Redesigning a minibinder for an archaeal inorganic pyrophosphatase

The target is inorganic pyrophosphatase from a Micrarchaeota archaeon.

Target sequence: MSLWKLLEAGTPEKANIVIEIPRGSRNKYEYDREKGIFELDRVLYTPFTYPLDYGFVPQTWYDDGDPIDALVWLRYPVYPGTVVQGRVVGGLRMEDDKGVDDKLLFVPTTKKDPYFAHVQDIEDVPQALKEEIEHFFARYKELEKKEVKVHGWFNKEEAISIFERAKKLYQEL

Starting binder: ESENERLLRALQRMLRRLKRRLREAREEQAQGGGGSSKKNKREIRYLKMRIREVKRAIKRTKRRIKAEANQ

Backbone model:
Amino acid sequence: MSLWKLLEAGTPEKANIVIEIPRGSRNKYEYDREKGIFELDRVLYTPFTYPLDYGFVPQTWYDDGDPIDALVWLRYPVYPGTVVQGRVVGGLRMEDDKGVDDKLLFVPTTKKDPYFAHVQDIEDVPQALKEEIEHFFARYKELEKKEVKVHGWFNKEEAISIFERAKKLYQEL
Amino acid sequence: ESENERLLRALQRMLRRLKRRLREAREEQAQGGGGSSKKNKREIRYLKMRIREVKRAIKRTKRRIKAEANQ
Repeated sequence: MSLWKLLEAGTPEKANIVIEIPRGSRNKYEYDREKGIFELDRVLYTPFTYPLDYGFVPQTWYDDGDPIDALVWLRYPVYPGTVVQGRVVGGLRMEDDKGVDDKLLFVPTTKKDPYFAHVQDIEDVPQALKEEIEHFFARYKELEKKEVKVHGWFNKEEAISIFERAKKLYQEL
Repeated sequence: ESENERLLRALQRMLRRLKRRLREAREEQAQGGGGSSKKNKREIRYLKMRIREVKRAIKRTKRRIKAEANQ
């Protein structure tokens, strides 16, 4: 049985995020939805590492035809395949060579880690962290000769709208 | 505008994006490096399947819109 079919998305306030790539990793792990396994897609060509834990929200279908991409701000990185219960606080507007590639930004729910209790919206995320994330995504494919455009951050209200739309689209499949 | 009409437009956008992704994957395959990548062949099969799914969803949604108009 595949995580893709067994684990629901949850709500914007209590979402399930499947972590693919722990913070600090140069390995780009990817969940293969057809096989139900995690595979190494590639080692990043640059010496950059992922600035946050990165994965997806299961049972969502974003505008690009894939599940919502998720960044999760954790105090400690988790293993690939770990499910984190998070709440959305905003997102990153971006596009790559294949089009829209927005990322939603989550923190753990307060029950899972009270450290983040005061992070309620994108304005509560430190500017230095936002700049680090922007820099990573703007540059990490340069040695692959692929262009990424990072347009900036959007707030929790918009992220919730994106989350709910992606859930609804998935239900129509 | 009804909920089904909004859904139809979202599905049509997704179909366009999937078709573009498929075209680009086929171009990469033809460009000399494409025939050597097992990952690229799997991506093409995946995109074809997703396109078929989206086309079916569009058809169902259009039927729902037609049914709404007849109420």

All structures and changes in binding described here are computed predictions, not laboratory measurements.

1. The first mutant has glutamate in place of Leu7, in helix 1 of a starting binder that the model cannot position reliably on the target. Predicted binding moves downward. The mutant has no dependable pose either, so contacts cannot explain the drop, and the starting binder remains the incumbent.

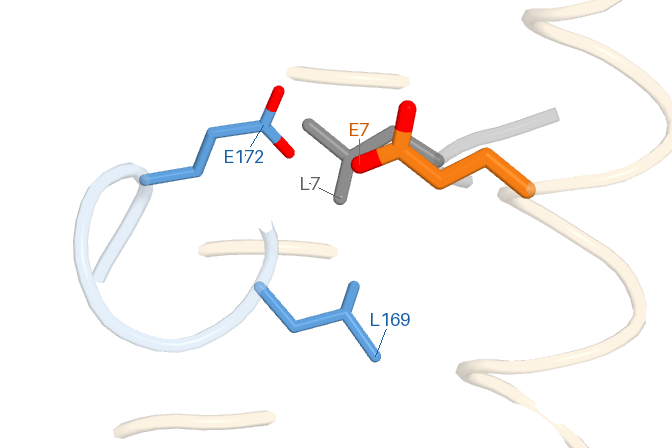
Glutamate in place of Leu7 near target Leu169 and Glu172, with the old side chain gray, the new one orange and target residues blue. Here and below, any dashes link polar atoms that lie close in one sampled model; the text follows the consensus of the predictions, so the two can differ.

2. Threonine replaces Glu3 and arginine replaces Glu24, both in helix 1 and neither with reliable contacts beforehand. Computationally, this mutant binds comparably to the incumbent, which stays. Thr3 only grazes target Lys168 and Arg24 only grazes target Asp97, probably too lightly to matter.

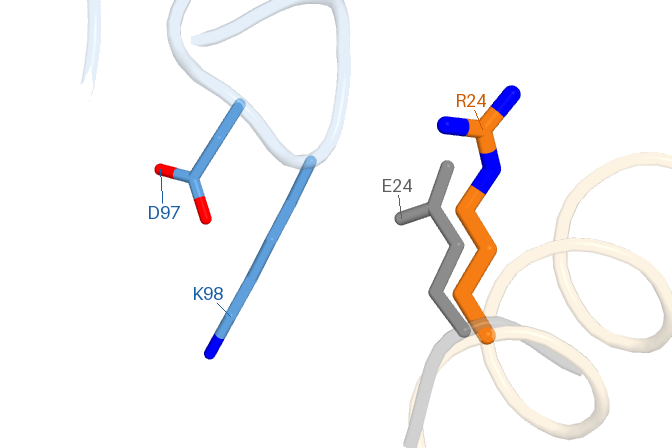
Arginine in place of Glu24, with target Asp97 and Lys98.

3. Next comes methionine in place of Arg50, in helix 2, where the uncertain pose again leaves the old contacts unknown. The prediction is a large improvement, and this mutant becomes the incumbent. The binder now has a defined pose, with Met50 resting against target Trp61. A flexible, nonpolar side chain likely suits that ring without the cost of burying a charge.

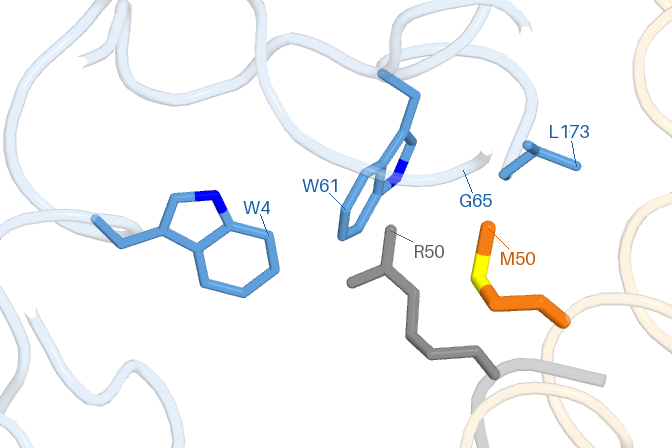
Methionine in place of Arg50, with target Trp4, Trp61, Gly65 and Leu173.

4. Asparagine replaces Ser36, a binder loop residue with no lasting target contact. After this replacement, predicted affinity is about the same, and the incumbent stays. Asn36 finds no partner either, as one might expect away from the interface.

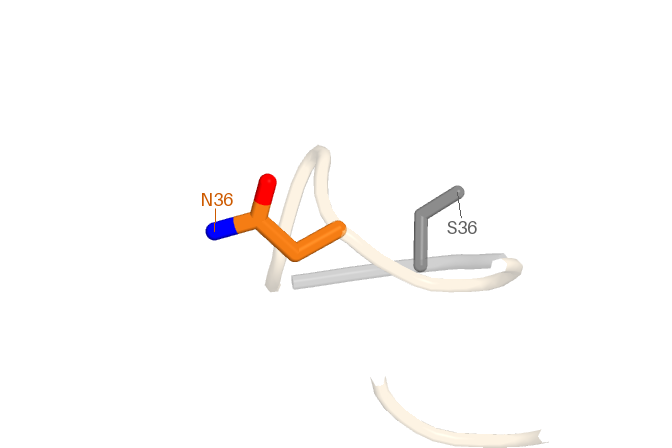
Asparagine in place of Ser36, with no target residue close enough to draw.

5. Leu11, in helix 1, lies against target Leu169. When you put tryptophan in its place, predicted affinity falls. Trp11 reaches target Leu169, Glu172 and Leu173, and binder Met50 and Glu53 now meet Leu173 too. But binder Leu7, Ala10 and Met14 lose their packing on target Lys168, Arg165 and Leu173, respectively. The big ring seems to pry its neighbors away.

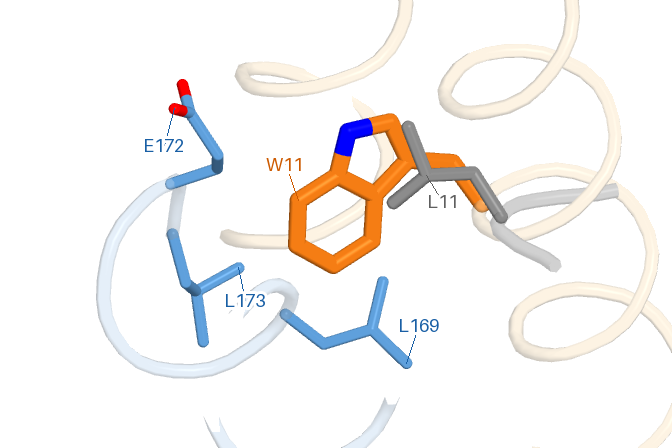
Tryptophan in place of Leu11, with target Leu169, Glu172 and Leu173.

6. This mutant has glycine in place of Arg13 and lysine in place of Arg60. Arg13, in helix 1, pairs with target Asp63, close to the like-charged target Arg165. Arg60, in helix 2, holds target Glu172 by a salt bridge and a backbone hydrogen bond. Predicted binding drops sharply. Neither new residue keeps a steady contact, and binder Arg42 loses its bridges to target Asp32 and Glu34. Glycine may also loosen the helix, but the two replacements cannot be judged separately.

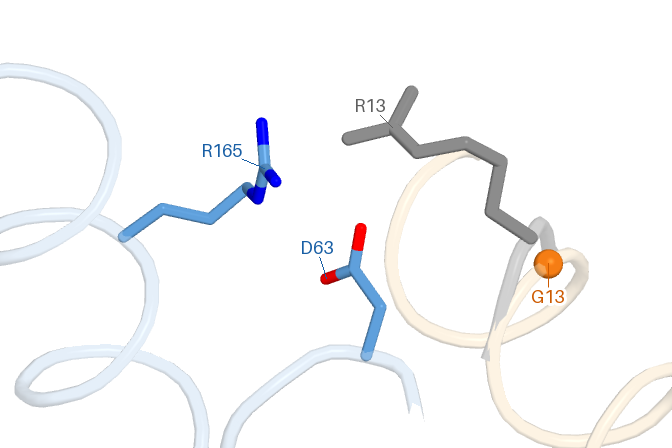
Glycine in place of Arg13, with target Asp63 and Arg165.

7. Lysine replaces Arg17, a helix 1 residue that packs against target Asp63 and Val100 and forms a salt bridge with the former. Computationally, the mutant compares unfavorably with the incumbent. Lys17 keeps the bridge but trades Val100 for target Asp64, while binder Arg42 lets go of target Glu34. Preserving the charge is apparently not enough.

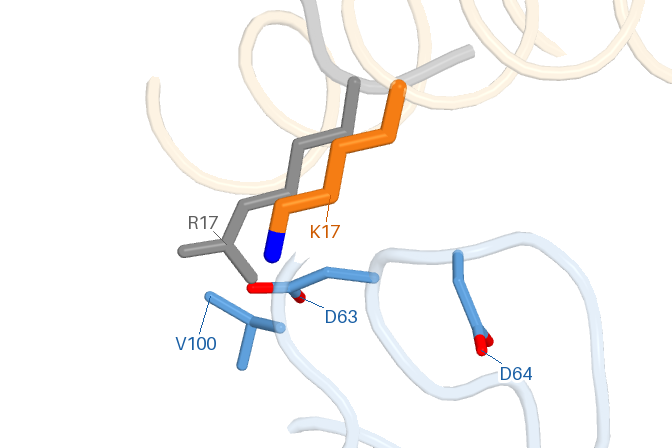
Lysine in place of Arg17, with target Asp63, Asp64 and Val100.

8. In helix 2, tyrosine replaces Arg42 and valine replaces Arg45. Both arginines form salt bridges with target Glu34, and Arg42 also pairs with target Asp32, near target Lys35. The model gives a large regression. Neither newcomer holds on to the target, suggesting that this acidic patch needs a positive partner, though each arginine's share is unknown.

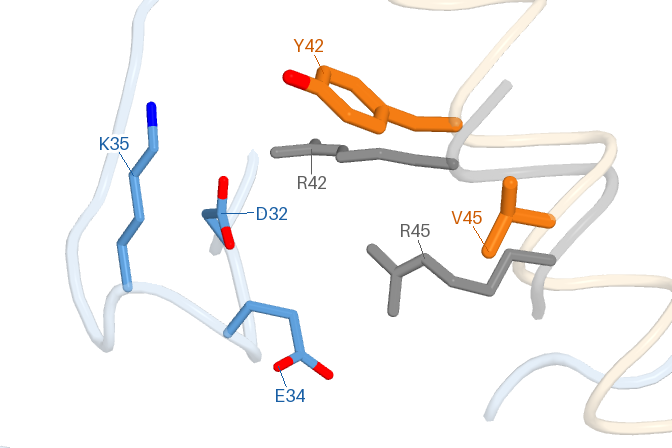
Tyrosine and valine in place of Arg42 and Arg45, with target Asp32, Glu34 and Lys35.

9. Here serine takes the place of Arg17, the binder's partner for target Asp63 and Val100. Predicted affinity comes out about the same, and the incumbent stays. Ser17 touches only target Asp64; binder Arg21 gains packing on target Lys98, and binder Arg42 loses its bridge to target Glu34. The salt bridge at 17 thus looks dispensable, although the contacts do not explain why serine fares better than lysine.

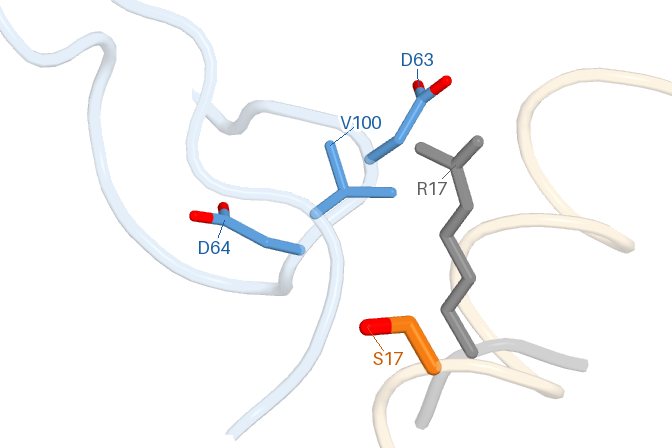
Serine in place of Arg17, with target Asp63, Asp64 and Val100.

10. Leu18, in helix 1, only brushes target Asp64 and Gly65. Put lysine there and predicted affinity falls steeply. The binder no longer has a reliable pose. So light a contact hardly accounts for that; perhaps the leucine helps hold the binder's two helices together.

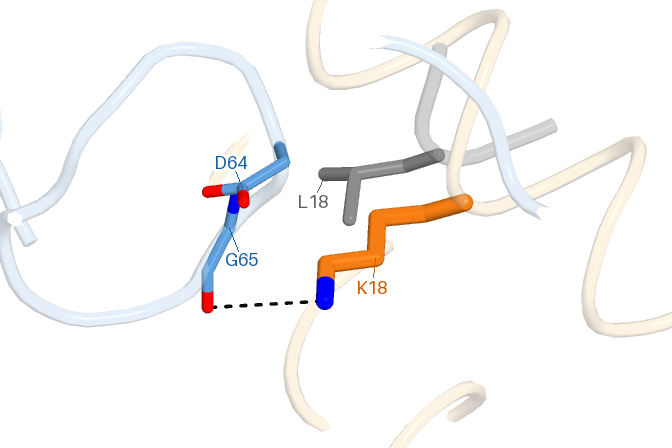
Lysine in place of Leu18, with target Asp64 and Gly65.

11. Glutamate replaces Tyr46, a helix 2 residue that leans on target Trp61 and hydrogen-bonds to the backbone of target Gly65. The direction of predicted binding is downward. Glu46 makes neither contact and sits near target Glu34, so charge repulsion probably compounds the loss of the ring.

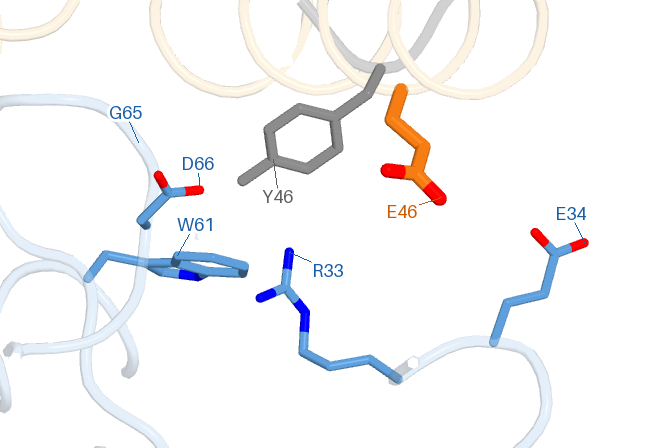
Glutamate in place of Tyr46, with target Glu34, Trp61 and Gly65.

12. Phenylalanine goes in place of Leu11, the binder's contact with target Leu169. Computationally, this binds less well than the incumbent. The tryptophan pattern repeats: Phe11 adds target Glu172 and Leu173, while binder Leu7, Ala10 and Met14 give up the same contacts as before. Aromatic rings appear too bulky here.

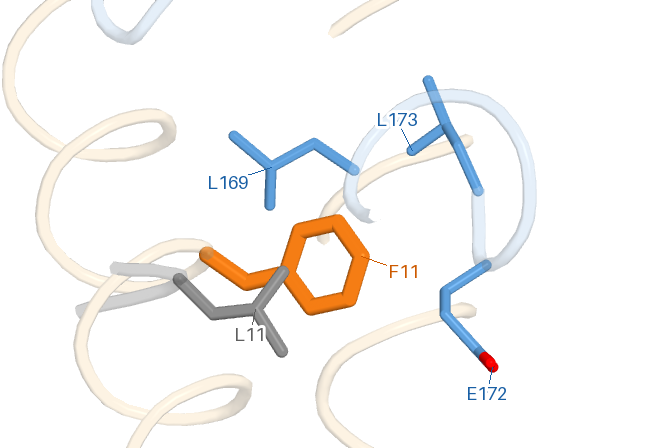
Phenylalanine in place of Leu11, with target Leu169, Glu172 and Leu173.

13. Tyrosine replaces Arg64, which forms a salt bridge from helix 2 to target Glu172. The prediction is a step back from the incumbent. Tyr64 has no steady partner, and new packing between binder Arg17 and target Asp64 apparently cannot make up for the missing ion pair.

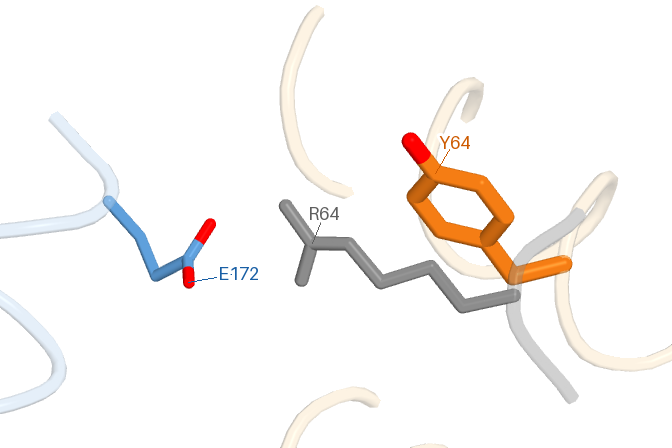
Tyrosine in place of Arg64, with target Glu172.

14. This mutant has tyrosine in place of Arg45, which pairs with target Glu34, and isoleucine in place of Tyr46, which engages target Trp61 and Gly65. After both replacements, modelled affinity is lower. Neither new residue maintains contact. Binder Met50 picks up Gly65, and binder Arg42 now packs against Glu34 without a salt bridge. Either replacement could be responsible, though nonpolar character alone does not seem to preserve Tyr46's contacts.

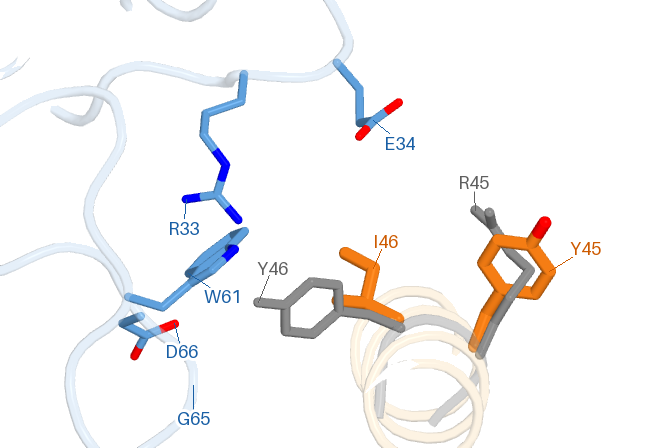
Tyrosine and isoleucine in place of Arg45 and Tyr46, with target Glu34, Trp61 and Gly65.

15. Glutamine replaces Tyr46, the partner of target Trp61 and Gly65, and lysine replaces Arg60, which grips target Glu172. With these in the binder, predicted affinity falls a long way. Gln46 lies against target Glu34 instead, binder Arg42 loses its bridge there, and Lys60 scarcely reaches Glu172. Weakening two separate anchors likely explains the size of the drop, though neither replacement is tested alone.

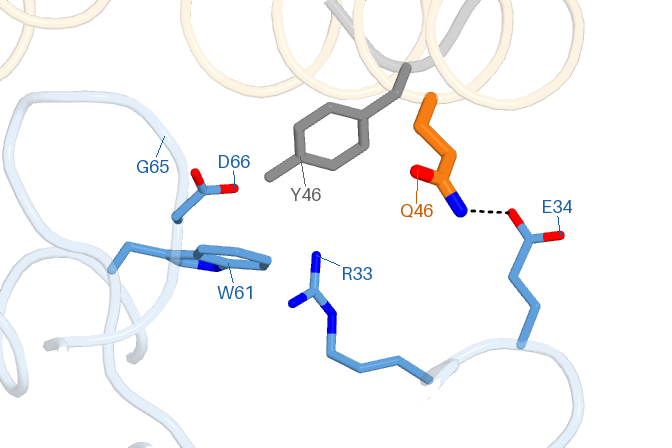
Glutamine in place of Tyr46, with target Glu34, Trp61 and Gly65.

16. Tyrosine goes in place of Arg21 and leucine in place of Glu53. From helix 1, Arg21 hydrogen-bonds to the backbone of target Asp64 and pairs with target Asp66; from helix 2, Glu53 just grazes target Leu173. Predicted binding heads sharply downward. Tyr21 packs against Asp64 and target Lys98, hydrogen-bonding to the latter's backbone, while Leu53 still only grazes Leu173. Losing the arginine's hold on the acidic loop is a plausible cause, but the leucine may contribute.

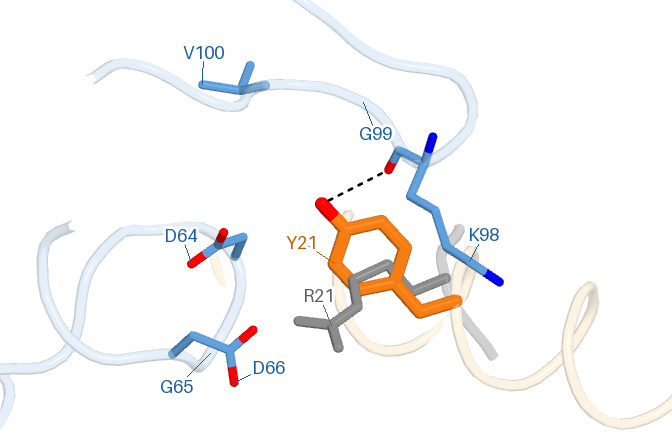
Tyrosine in place of Arg21, with target Asp64, Asp66 and Lys98.

17. In helix 1, tyrosine replaces Arg13, which pairs with target Asp63, and valine replaces Arg20, which skims target Gly99 and Val100. Computationally, the mutant binds less well than the incumbent. Tyr13 packs against Asp63, Val20 makes no steady contact, and binder Ala10 leaves target Arg165. Binder Arg17 shifts from Asp63 toward target Asp64, Lys98 and Gly99. Asp63 thus loses both salt bridges, which may be the joint cost of these replacements.

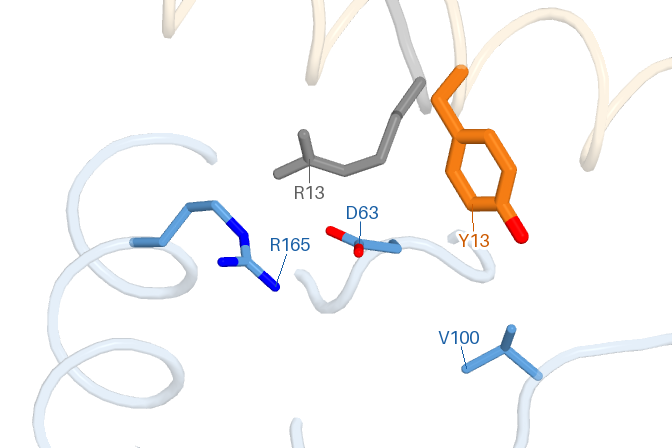
Tyrosine in place of Arg13, with target Asp63, Val100 and Arg165.

18. Also in helix 1, tyrosine replaces Arg17, which contacts target Asp63 and Val100, and serine replaces Glu24, which lightly touches target Asp97 and Lys98. The prediction is an improvement, and this mutant becomes the incumbent. Tyr17 keeps both packing contacts without the salt bridge, Ser24 stays peripheral, and binder Glu43 gains a bridge to Lys98. The ring may cover this surface well while binder Arg13 satisfies Asp63, but the credit belongs to the pair of replacements.

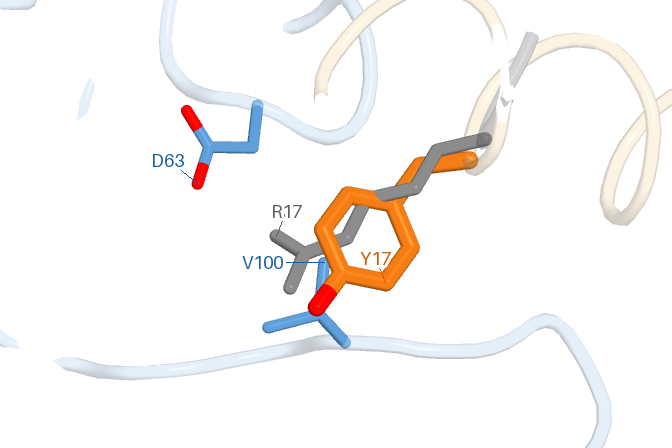
Tyrosine in place of Arg17, with target Asp63 and Val100.

The best design overall carries Tyr17, Ser24 and Met50. It has a confidently modelled interface and is predicted to bind far better than the starting binder.

Final binder: ESENERLLRALQRMLRYLKRRLRSAREEQAQGGGGSSKKNKREIRYLKMMIREVKRAIKRTKRRIKAEANQ

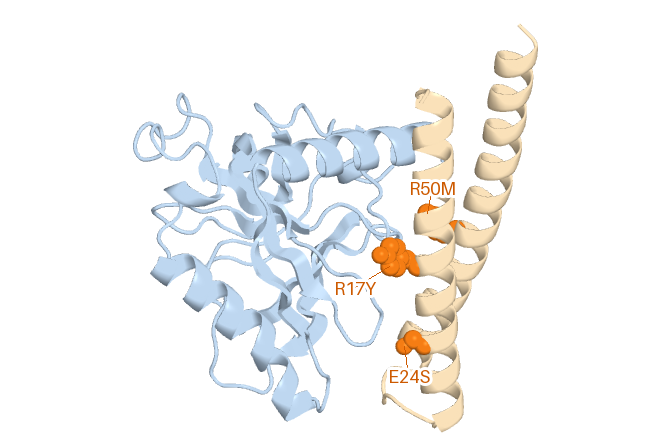
The final complex, with the target pale blue, the binder pale orange and the side chains that differ from the start as orange spheres.

The predictions favor a nonpolar center over target Trp61, Leu169 and Leu173, supplied by binder Leu11, Met14, Tyr46, Met50 and Val54. Methionine at 50 gives the clearest gain. Position 46 suits a ring that can also hydrogen-bond, whereas position 11 prefers leucine to an aromatic. Position 17 can do without a charge and accommodates tyrosine against target Val100.

Around that center, the models favor arginines facing the target's acids: binder Arg13 at Asp63, Arg21 at Asp66, Arg42 at Asp32 and Glu34, and Arg60 and Arg64 at Glu172. Of these, only Arg64 is tested alone. Binder Lys39 adds bridges to target Glu30 and Asp41, while binder Glu28 and Glu43 answer target Lys98. The predictions argue against stripping away those arginines, crowding position 11, or putting lysine at 18 or an acid at 46.